Refining a nanobody against TK0644

A glycine interrupts the side chains along one helix of TK0644, an uncharacterized protein from Thermococcus kodakarensis. Isoleucines and glutamates surround it, and the edge of a beta strand runs alongside. Together they form the site for the nanobody studied here.

Target sequence: MESEGRRVVHIGLPELTEEQIIEVGELAQRVVIKHVFDALNRSDVKDIEVTTRINRGETLDLELEVYLEVPVFVKVDVERLIDEAVEKAYAAVEKKLREIANEGQDKA

Starting nanobody: DVQLVESGGGLVQPGGSLRLSCAASGFTINSYTMGWFRQAPGKEREFIGSIPPGLNIYFYAVSEKGRFTISRDNSKNTLYLQMNSLRPEDTAVYYCAARTDPSYFSDLDYWGQGTLVTVSS

The predicted pose of the binder on its target:
Amino acid sequence: MESEGRRVVHIGLPELTEEQIIEVGELAQRVVIKHVFDALNRSDVKDIEVTTRINRGETLDLELEVYLEVPVFVKVDVERLIDEAVEKAYAAVEKKLREIANEGQDKA
Amino acid sequence: DVQLVESGGGLVQPGGSLRLSCAASGFTINSYTMGWFRQAPGKEREFIGSIPPGLNIYFYAVSEKGRFTISRDNSKNTLYLQMNSLRPEDTAVYYCAARTDPSYFSDLDYWGQGTLVTVSS
Repeated sequence: MESEGRRVVHIGLPELTEEQIIEVGELAQRVVIKHVFDALNRSDVKDIEVTTRINRGETLDLELEVYLEVPVFVKVDVERLIDEAVEKAYAAVEKKLREIANEGQDKA
Repeated sequence: DVQLVESGGGLVQPGGSLRLSCAASGFTINSYTMGWFRQAPGKEREFIGSIPPGLNIYFYAVSEKGRFTISRDNSKNTLYLQMNSLRPEDTAVYYCAARTDPSYFSDLDYWGQGTLVTVSS
């Protein structure tokens, strides 16, 4: 039996340029992937899928969807690992948004 | 000599589907972040989504609400955009791009010439 988990998280974003939207979304993905493969060898990962969506409505919203499957003999709490990866990605995005806000303040 | 060629555009009725192709030559698509963009008449180019090298990792601008799916076929060196439930506001020229700078897409990247999608009754 495989151990697997799936998580979807939404994060509200301030007004961003399209380039900044891409930077933020790709940062979140890199953080998730790095956290997973810091904890697991690639040979221990049966399947991994990361989807990032920027929802453009009245406000901007970043959605992270993470799926991870490992063989049962790999002793890892998949749900905790995913939760940690998402938490780190959120923290990294928050830091990046503060940097973007400071840059806009300098140019205003 | 690097080239990206989009195809599969055309006229489609609202609610229809199209699959766009982006055939690459002169480089291996799985070695670069590949992206899809579109530009409607009189508007700035809009990011649709991207796929980085090597992994099943996807980034989308979800104003499309999951209607669009990016994929690639490394054996054909071709990137795809599956578009479902098309609406008139999806009318645009669609471009694929290969990012040469790891930080972001720019005019210095490789871009195709585009394929026109028209959604109208």

All structures and binding effects described here are computed, and none has been measured. Numbering is sequential along each chain and follows no antibody scheme.

In the starting model, the binder's stretch from Asn56 to Val62 pairs its backbone with target Val50, Thr52 and Ile54, while binder Phe59 covers the glycine, Gly25. Each trial edits the best binder so far, called the parent, and is judged against it.

Trial 1. Serine in place of Asp109 in CDR3 leaves predicted binding about the same. Neither side chain keeps in contact with the target, so the removed charge had no evident partner there. The parent stays.

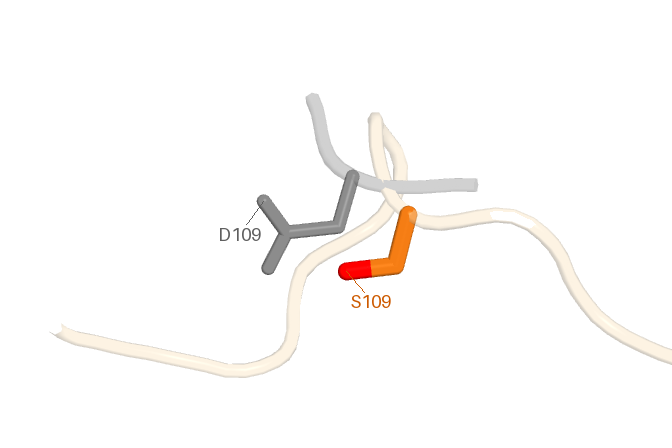
Serine in place of Asp109, with the old side chain gray and the new one orange; target residues, blue in close-ups, are too distant to appear. These views use one predicted model apiece and draw its polar contacts as dashes; the text goes by what most predictions agree on, which may be fewer bonds.

Trial 2. Tryptophan in place of Tyr104 and aspartate in place of Leu108, both in CDR3, are together computed to be neutral. The tyrosine lay against target Glu19, whereas the larger indole reaches Ile22 and Glu26 and hydrogen-bonds to the latter. Position 108 has no lasting contact either way. Neither edit is kept.

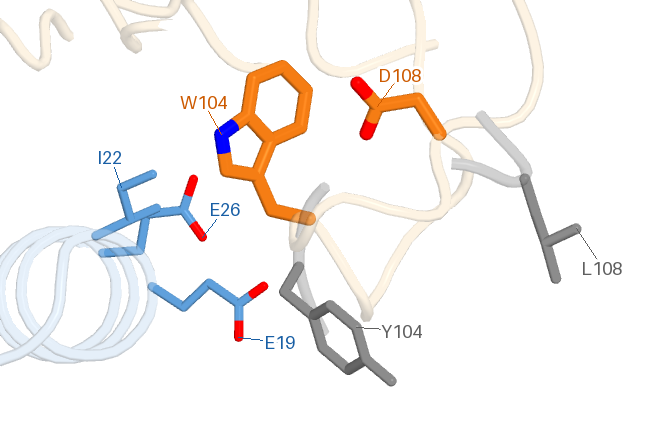
Tryptophan in place of Tyr104 and aspartate in place of Leu108, with target Glu19, Ile22 and Glu26.

Trial 3. Lysine in place of Pro53 in CDR2 brings a predicted loss and is dropped. Neither residue engages the target, but the backbone hydrogen bond between binder Asn56 and target Val50 disappears. In this parent, the rigid proline may help align the start of the paired strand.

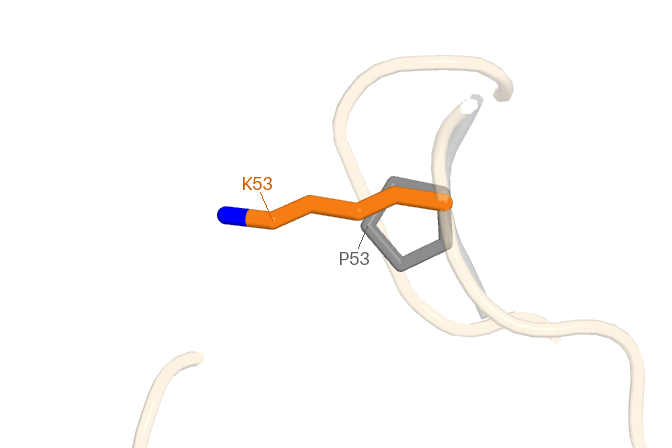
Lysine in place of Pro53, with no target residue near enough to draw.

Trial 4. Tryptophan in place of Tyr104, now alone, makes no appreciable difference to the prediction. The ring again trades target Glu19 for Ile22 and Glu26, apparently an even exchange. Comparison with trial 2 suggests that binder Asp108 added little there. The parent is unchanged.

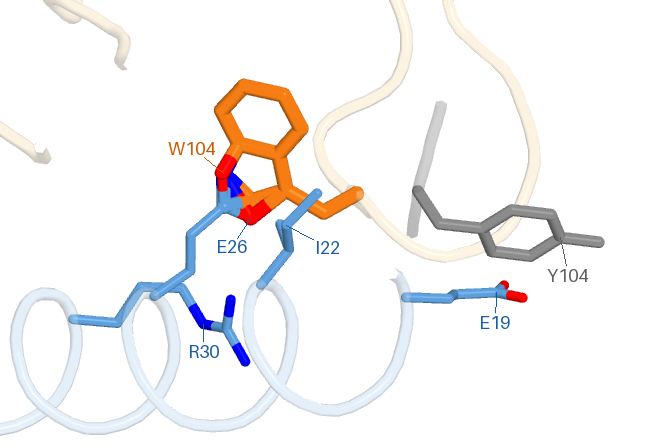
Tryptophan in place of Tyr104, with target Glu19, Ile22, Glu26 and Arg30.

Trial 5. Glutamine in place of Pro52 in CDR2, with aspartate in place of Leu108, yields a large predicted gain. The proline had no steady partner, but the glutamine's amide can donate a hydrogen bond and finds target Glu26. Binder Asn56 also settles against target Glu49. Asp108 still makes no lasting contact and seemed neutral earlier, so glutamine is the likelier cause, although it is never tested alone. Both edits enter the parent.

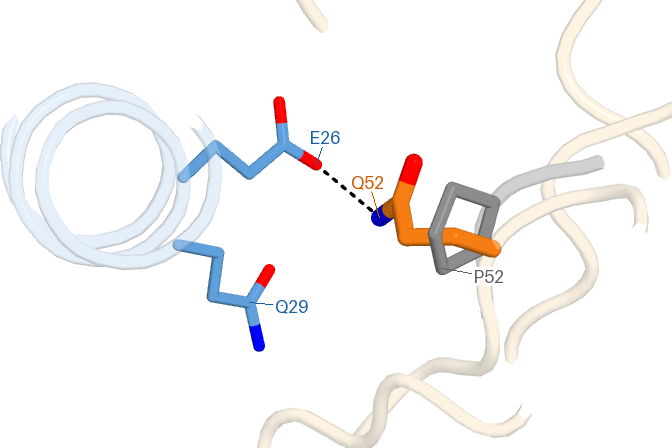
Glutamine in place of Pro52, with target Glu26 and Gln29.

Trial 6. Phenylalanine in place of Gln52 and glutamate in place of Leu55, both in CDR2, are strongly disfavored by the calculation. The ring rests on target Glu26 and Gln29 but cannot supply the amide's hydrogen bond. The glutamate forms a salt bridge with target Arg42, giving up leucine's light contact with Ile33 and Ile48. Either edit could be responsible, and both are discarded.

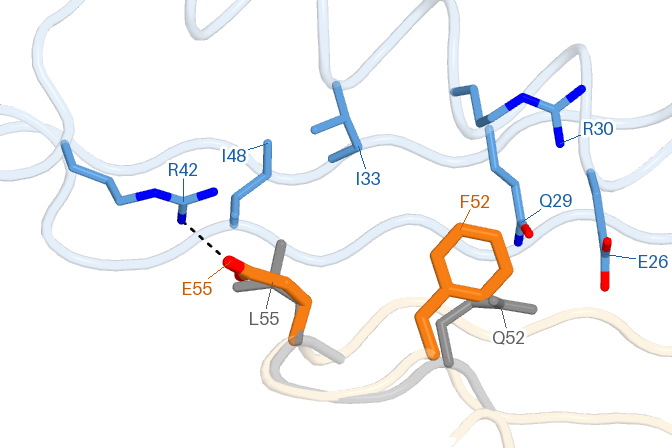
Phenylalanine in place of Gln52 and glutamate in place of Leu55, with target Glu26, Gln29, Ile33, Arg42 and Ile48.

Trial 7. Tryptophan in place of Tyr104, on the current parent, is computed to be unfavorable. Here the tyrosine hydrogen-bonds to target Glu18 and lies against Glu19 and Ile22, while the indole only grazes the latter pair. Hydrogen bonds from binder Phe47 to target Glu18 and from binder Gln52 to target Glu26 also vanish. Bulk tolerated earlier may now disturb its neighbors, and tyrosine stays.

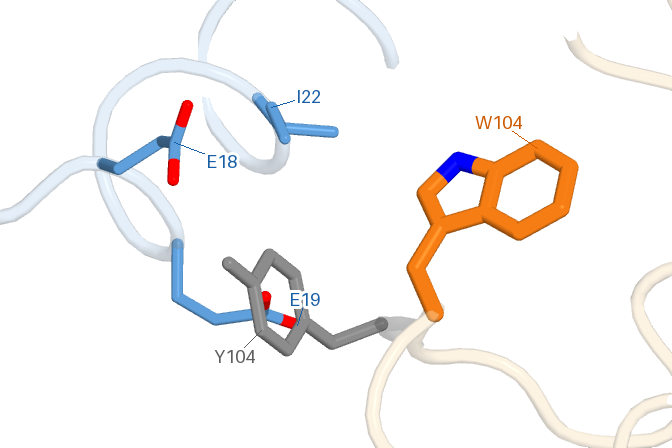
Tryptophan in place of Tyr104, with target Glu18, Glu19 and Ile22.

Trial 8. Proline in place of Phe59 in CDR2 causes a large predicted loss and is rejected. The phenylalanine spanned target Ile21, Ile22, Gly25, Thr52 and Ile54. The edited binder cannot be placed reliably, so its contacts are unknown. Proline plausibly both empties the space over the glycine and distorts the paired strand.

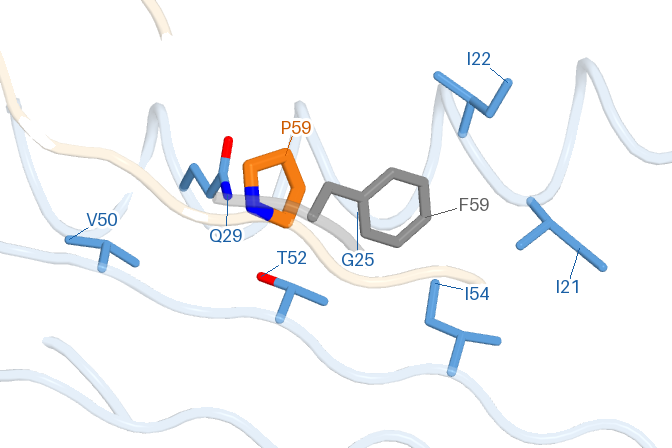
Proline in place of Phe59, with target Ile21, Ile22, Gly25, Thr52 and Ile54.

Trial 9. Tyrosine in place of Ile57 and valine in place of Phe59 are computed to be highly unfavorable. The tyrosine keeps isoleucine's contacts with target Ile33 and Val50 but loses Gln29. Valine only skims the helix around Gly25, suggesting that it is too short, though these CDR2 edits cannot be judged separately. Neither is retained.

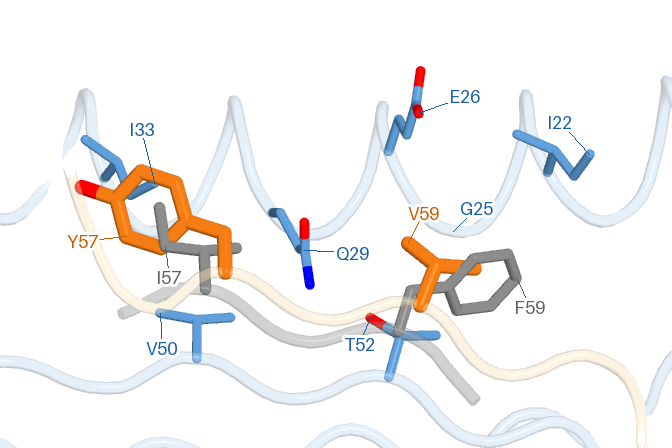
Tyrosine in place of Ile57 and valine in place of Phe59, with target Ile22, Gly25, Gln29, Ile33 and Val50.

Trial 10. With lysine in place of Ser103 in CDR3, predicted binding holds level. Serine brushed target Glu26, and lysine brushes Ile22, Glu23 and Glu26 without forming a salt bridge. Merely placing a positive charge near these acids seems insufficient, and serine remains.

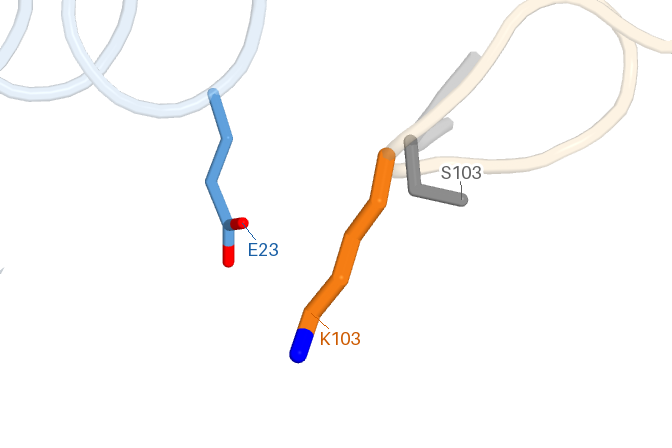
Lysine in place of Ser103, with target Glu23.

Trial 11. Tryptophan in place of Asn56 and glutamine in place of Tyr58 produce a predicted loss. Both CDR2 positions keep their backbone hydrogen bonds, but glutamine lacks the tyrosine's contact with target Glu49 and Thr51. Binder Gln52 also switches from target Glu26 to Gln29. Losing the aromatic cover on the strand may matter, though tryptophan could share the blame. Both edits are dropped.

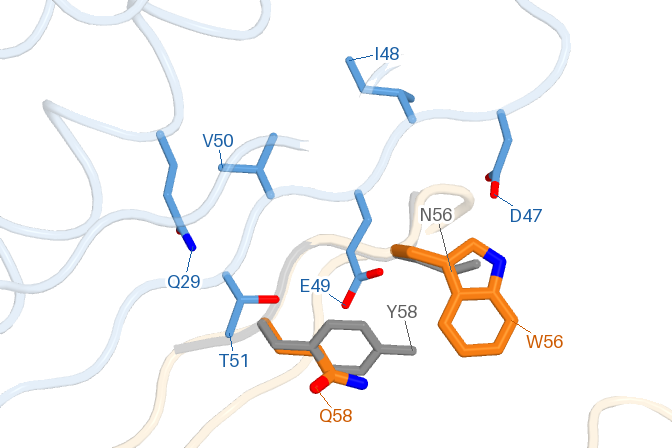
Tryptophan in place of Asn56 and glutamine in place of Tyr58, with target Gln29, Glu49, Val50 and Thr51.

Trial 12. Phenylalanine in place of Ile57, with tyrosine in place of Arg99 in CDR3, is disfavored by the calculation. The phenylalanine keeps isoleucine's contacts and adds target Ile48. However, arginine's salt bridge to target Glu26 becomes a hydrogen bond from an uncharged side chain, and binder Gln52 again turns toward target Gln29. Poorer pairing of Glu26 is a possible cause. The parent stands.

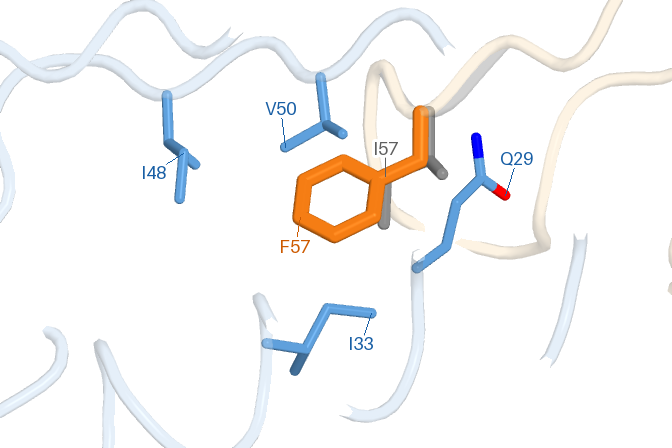
Phenylalanine in place of Ile57, with target Gln29, Ile33, Ile48 and Val50.

Trial 13. Glycine in place of Tyr104 is computed to be roughly neutral and is not adopted. The tyrosine's contacts with target Glu18, Glu19 and Ile22 go, while binder Lys65 gains a salt bridge to target Glu65 and approaches the like-charged Arg53. The ring appears dispensable, so trial 7 probably reflects tryptophan's presence more than tyrosine's absence.

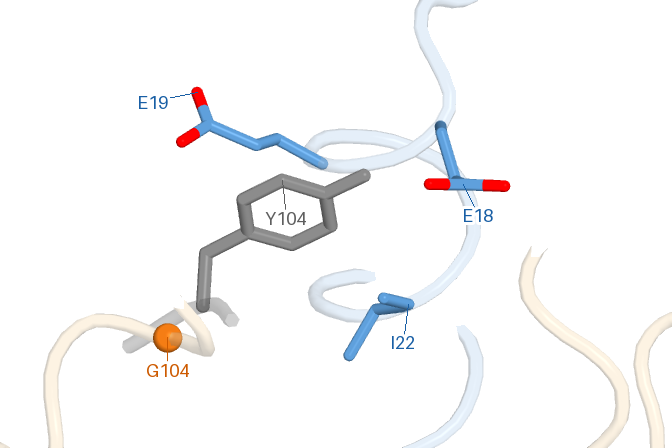
Glycine in place of Tyr104, with target Glu18, Glu19 and Ile22.

Trial 14. Methionine in place of Leu55 gives a slight predicted gain. Leucine only just reached target Ile33 and Ile48, whereas methionine sits against Ile33. Its longer, unbranched chain probably reaches this nonpolar patch more easily. The edit is carried forward.

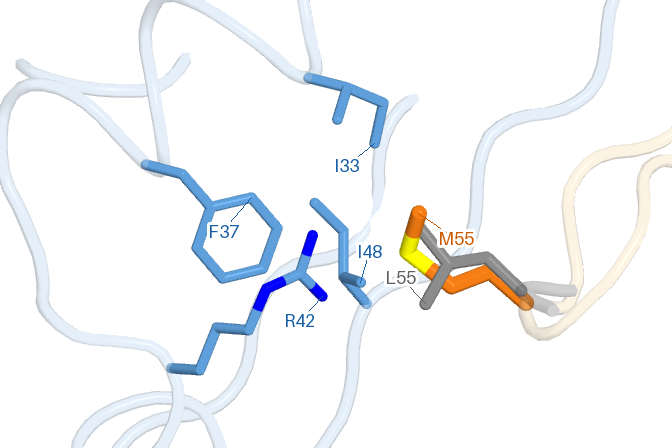
Methionine in place of Leu55, with target Ile33, Phe37, Arg42 and Ile48.

Trial 15. Histidine in place of Ser103 hardly moves the prediction. Like serine, it makes only glancing contact with target Glu26, consistent with a position at the rim of the interface. The parent keeps serine.

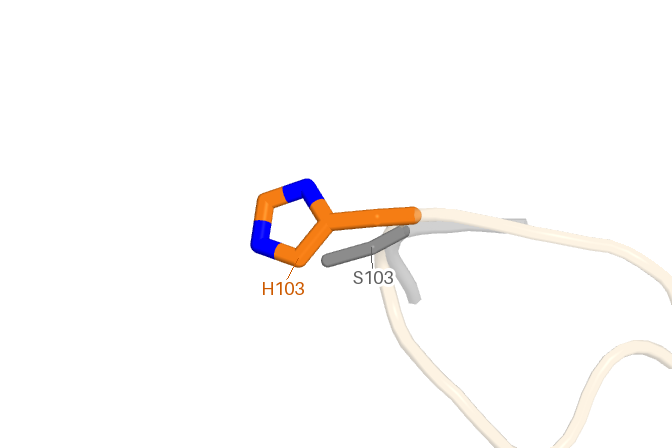
Histidine in place of Ser103, with no target residue close enough to show.

Trial 16. Lysine in place of Pro53, on this later parent, brings neither a predicted gain nor a loss, and is left out. The position still has no steady target partner, but the backbone bond lost in trial 3 survives. Binder Lys65 gains a salt bridge to target Glu63, and binder Gln52 moves from target Glu26 to Gln29, so that switch does not always accompany a loss.

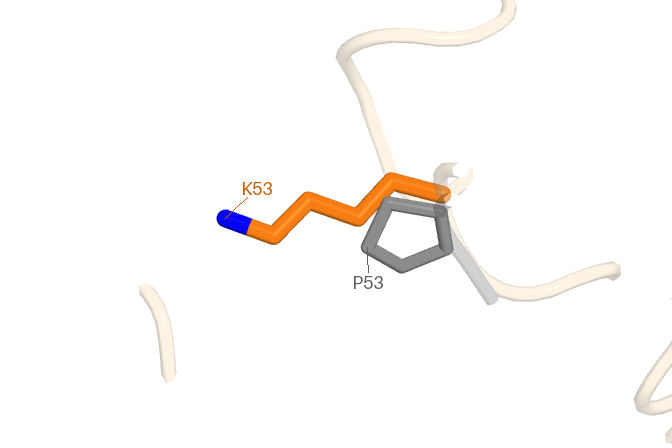
Lysine in place of Pro53, with no target residue within drawing range.

Trial 17. Methionine in place of Phe59 is favored by the calculation and is kept. It retains target Ile22 and Gly25, adds Glu26, and gives up Ile21, Thr52 and Ile54. A flexible chain may fit over the glycine more comfortably than a rigid ring, although the contacts alone do not explain the gain.

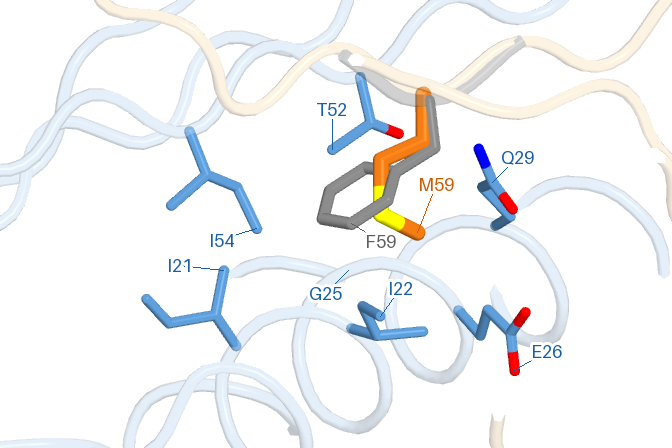
Methionine in place of Phe59, with target Ile21, Ile22, Gly25, Glu26, Thr52 and Ile54.

The best design carries Gln52, Met55, Met59 and Asp108. It shows a large predicted gain over the start, and its interface is modelled with confidence.

Final nanobody: DVQLVESGGGLVQPGGSLRLSCAASGFTINSYTMGWFRQAPGKEREFIGSIQPGMNIYMYAVSEKGRFTISRDNSKNTLYLQMNSLRPEDTAVYYCAARTDPSYFSDDDYWGQGTLVTVSS

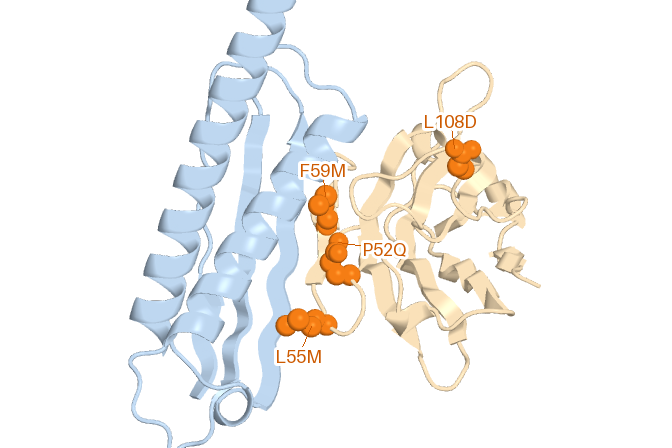
The final complex, with the target pale blue, the binder pale orange and the side chains that differ from the start as orange spheres.

Against this target, the predictions favor a binder whose Asn56, Tyr58 and Tyr60 pair their backbones with target Val50, Thr52 and Ile54. Nonpolar side chains face the helix: a long, flexible methionine at 59 over target Gly25, Ile57 and Met55 against target Ile33, and framework Phe47 by target Glu18 and Ile22. Target Glu26 appears best served by a hydrogen-bond donor at binder position 52 and the positive charge of Arg99.

The predictions disfavor proline at binder position 59 and, once Gln52 and Asp108 are present, tryptophan at 104. They also disfavor the paired edits that shorten residue 59, remove the ring at 58, or replace Gln52 or Arg99 with aromatics, though those effects are not isolated. The edits tried at binder positions 103, 108 and 109 appear to matter little.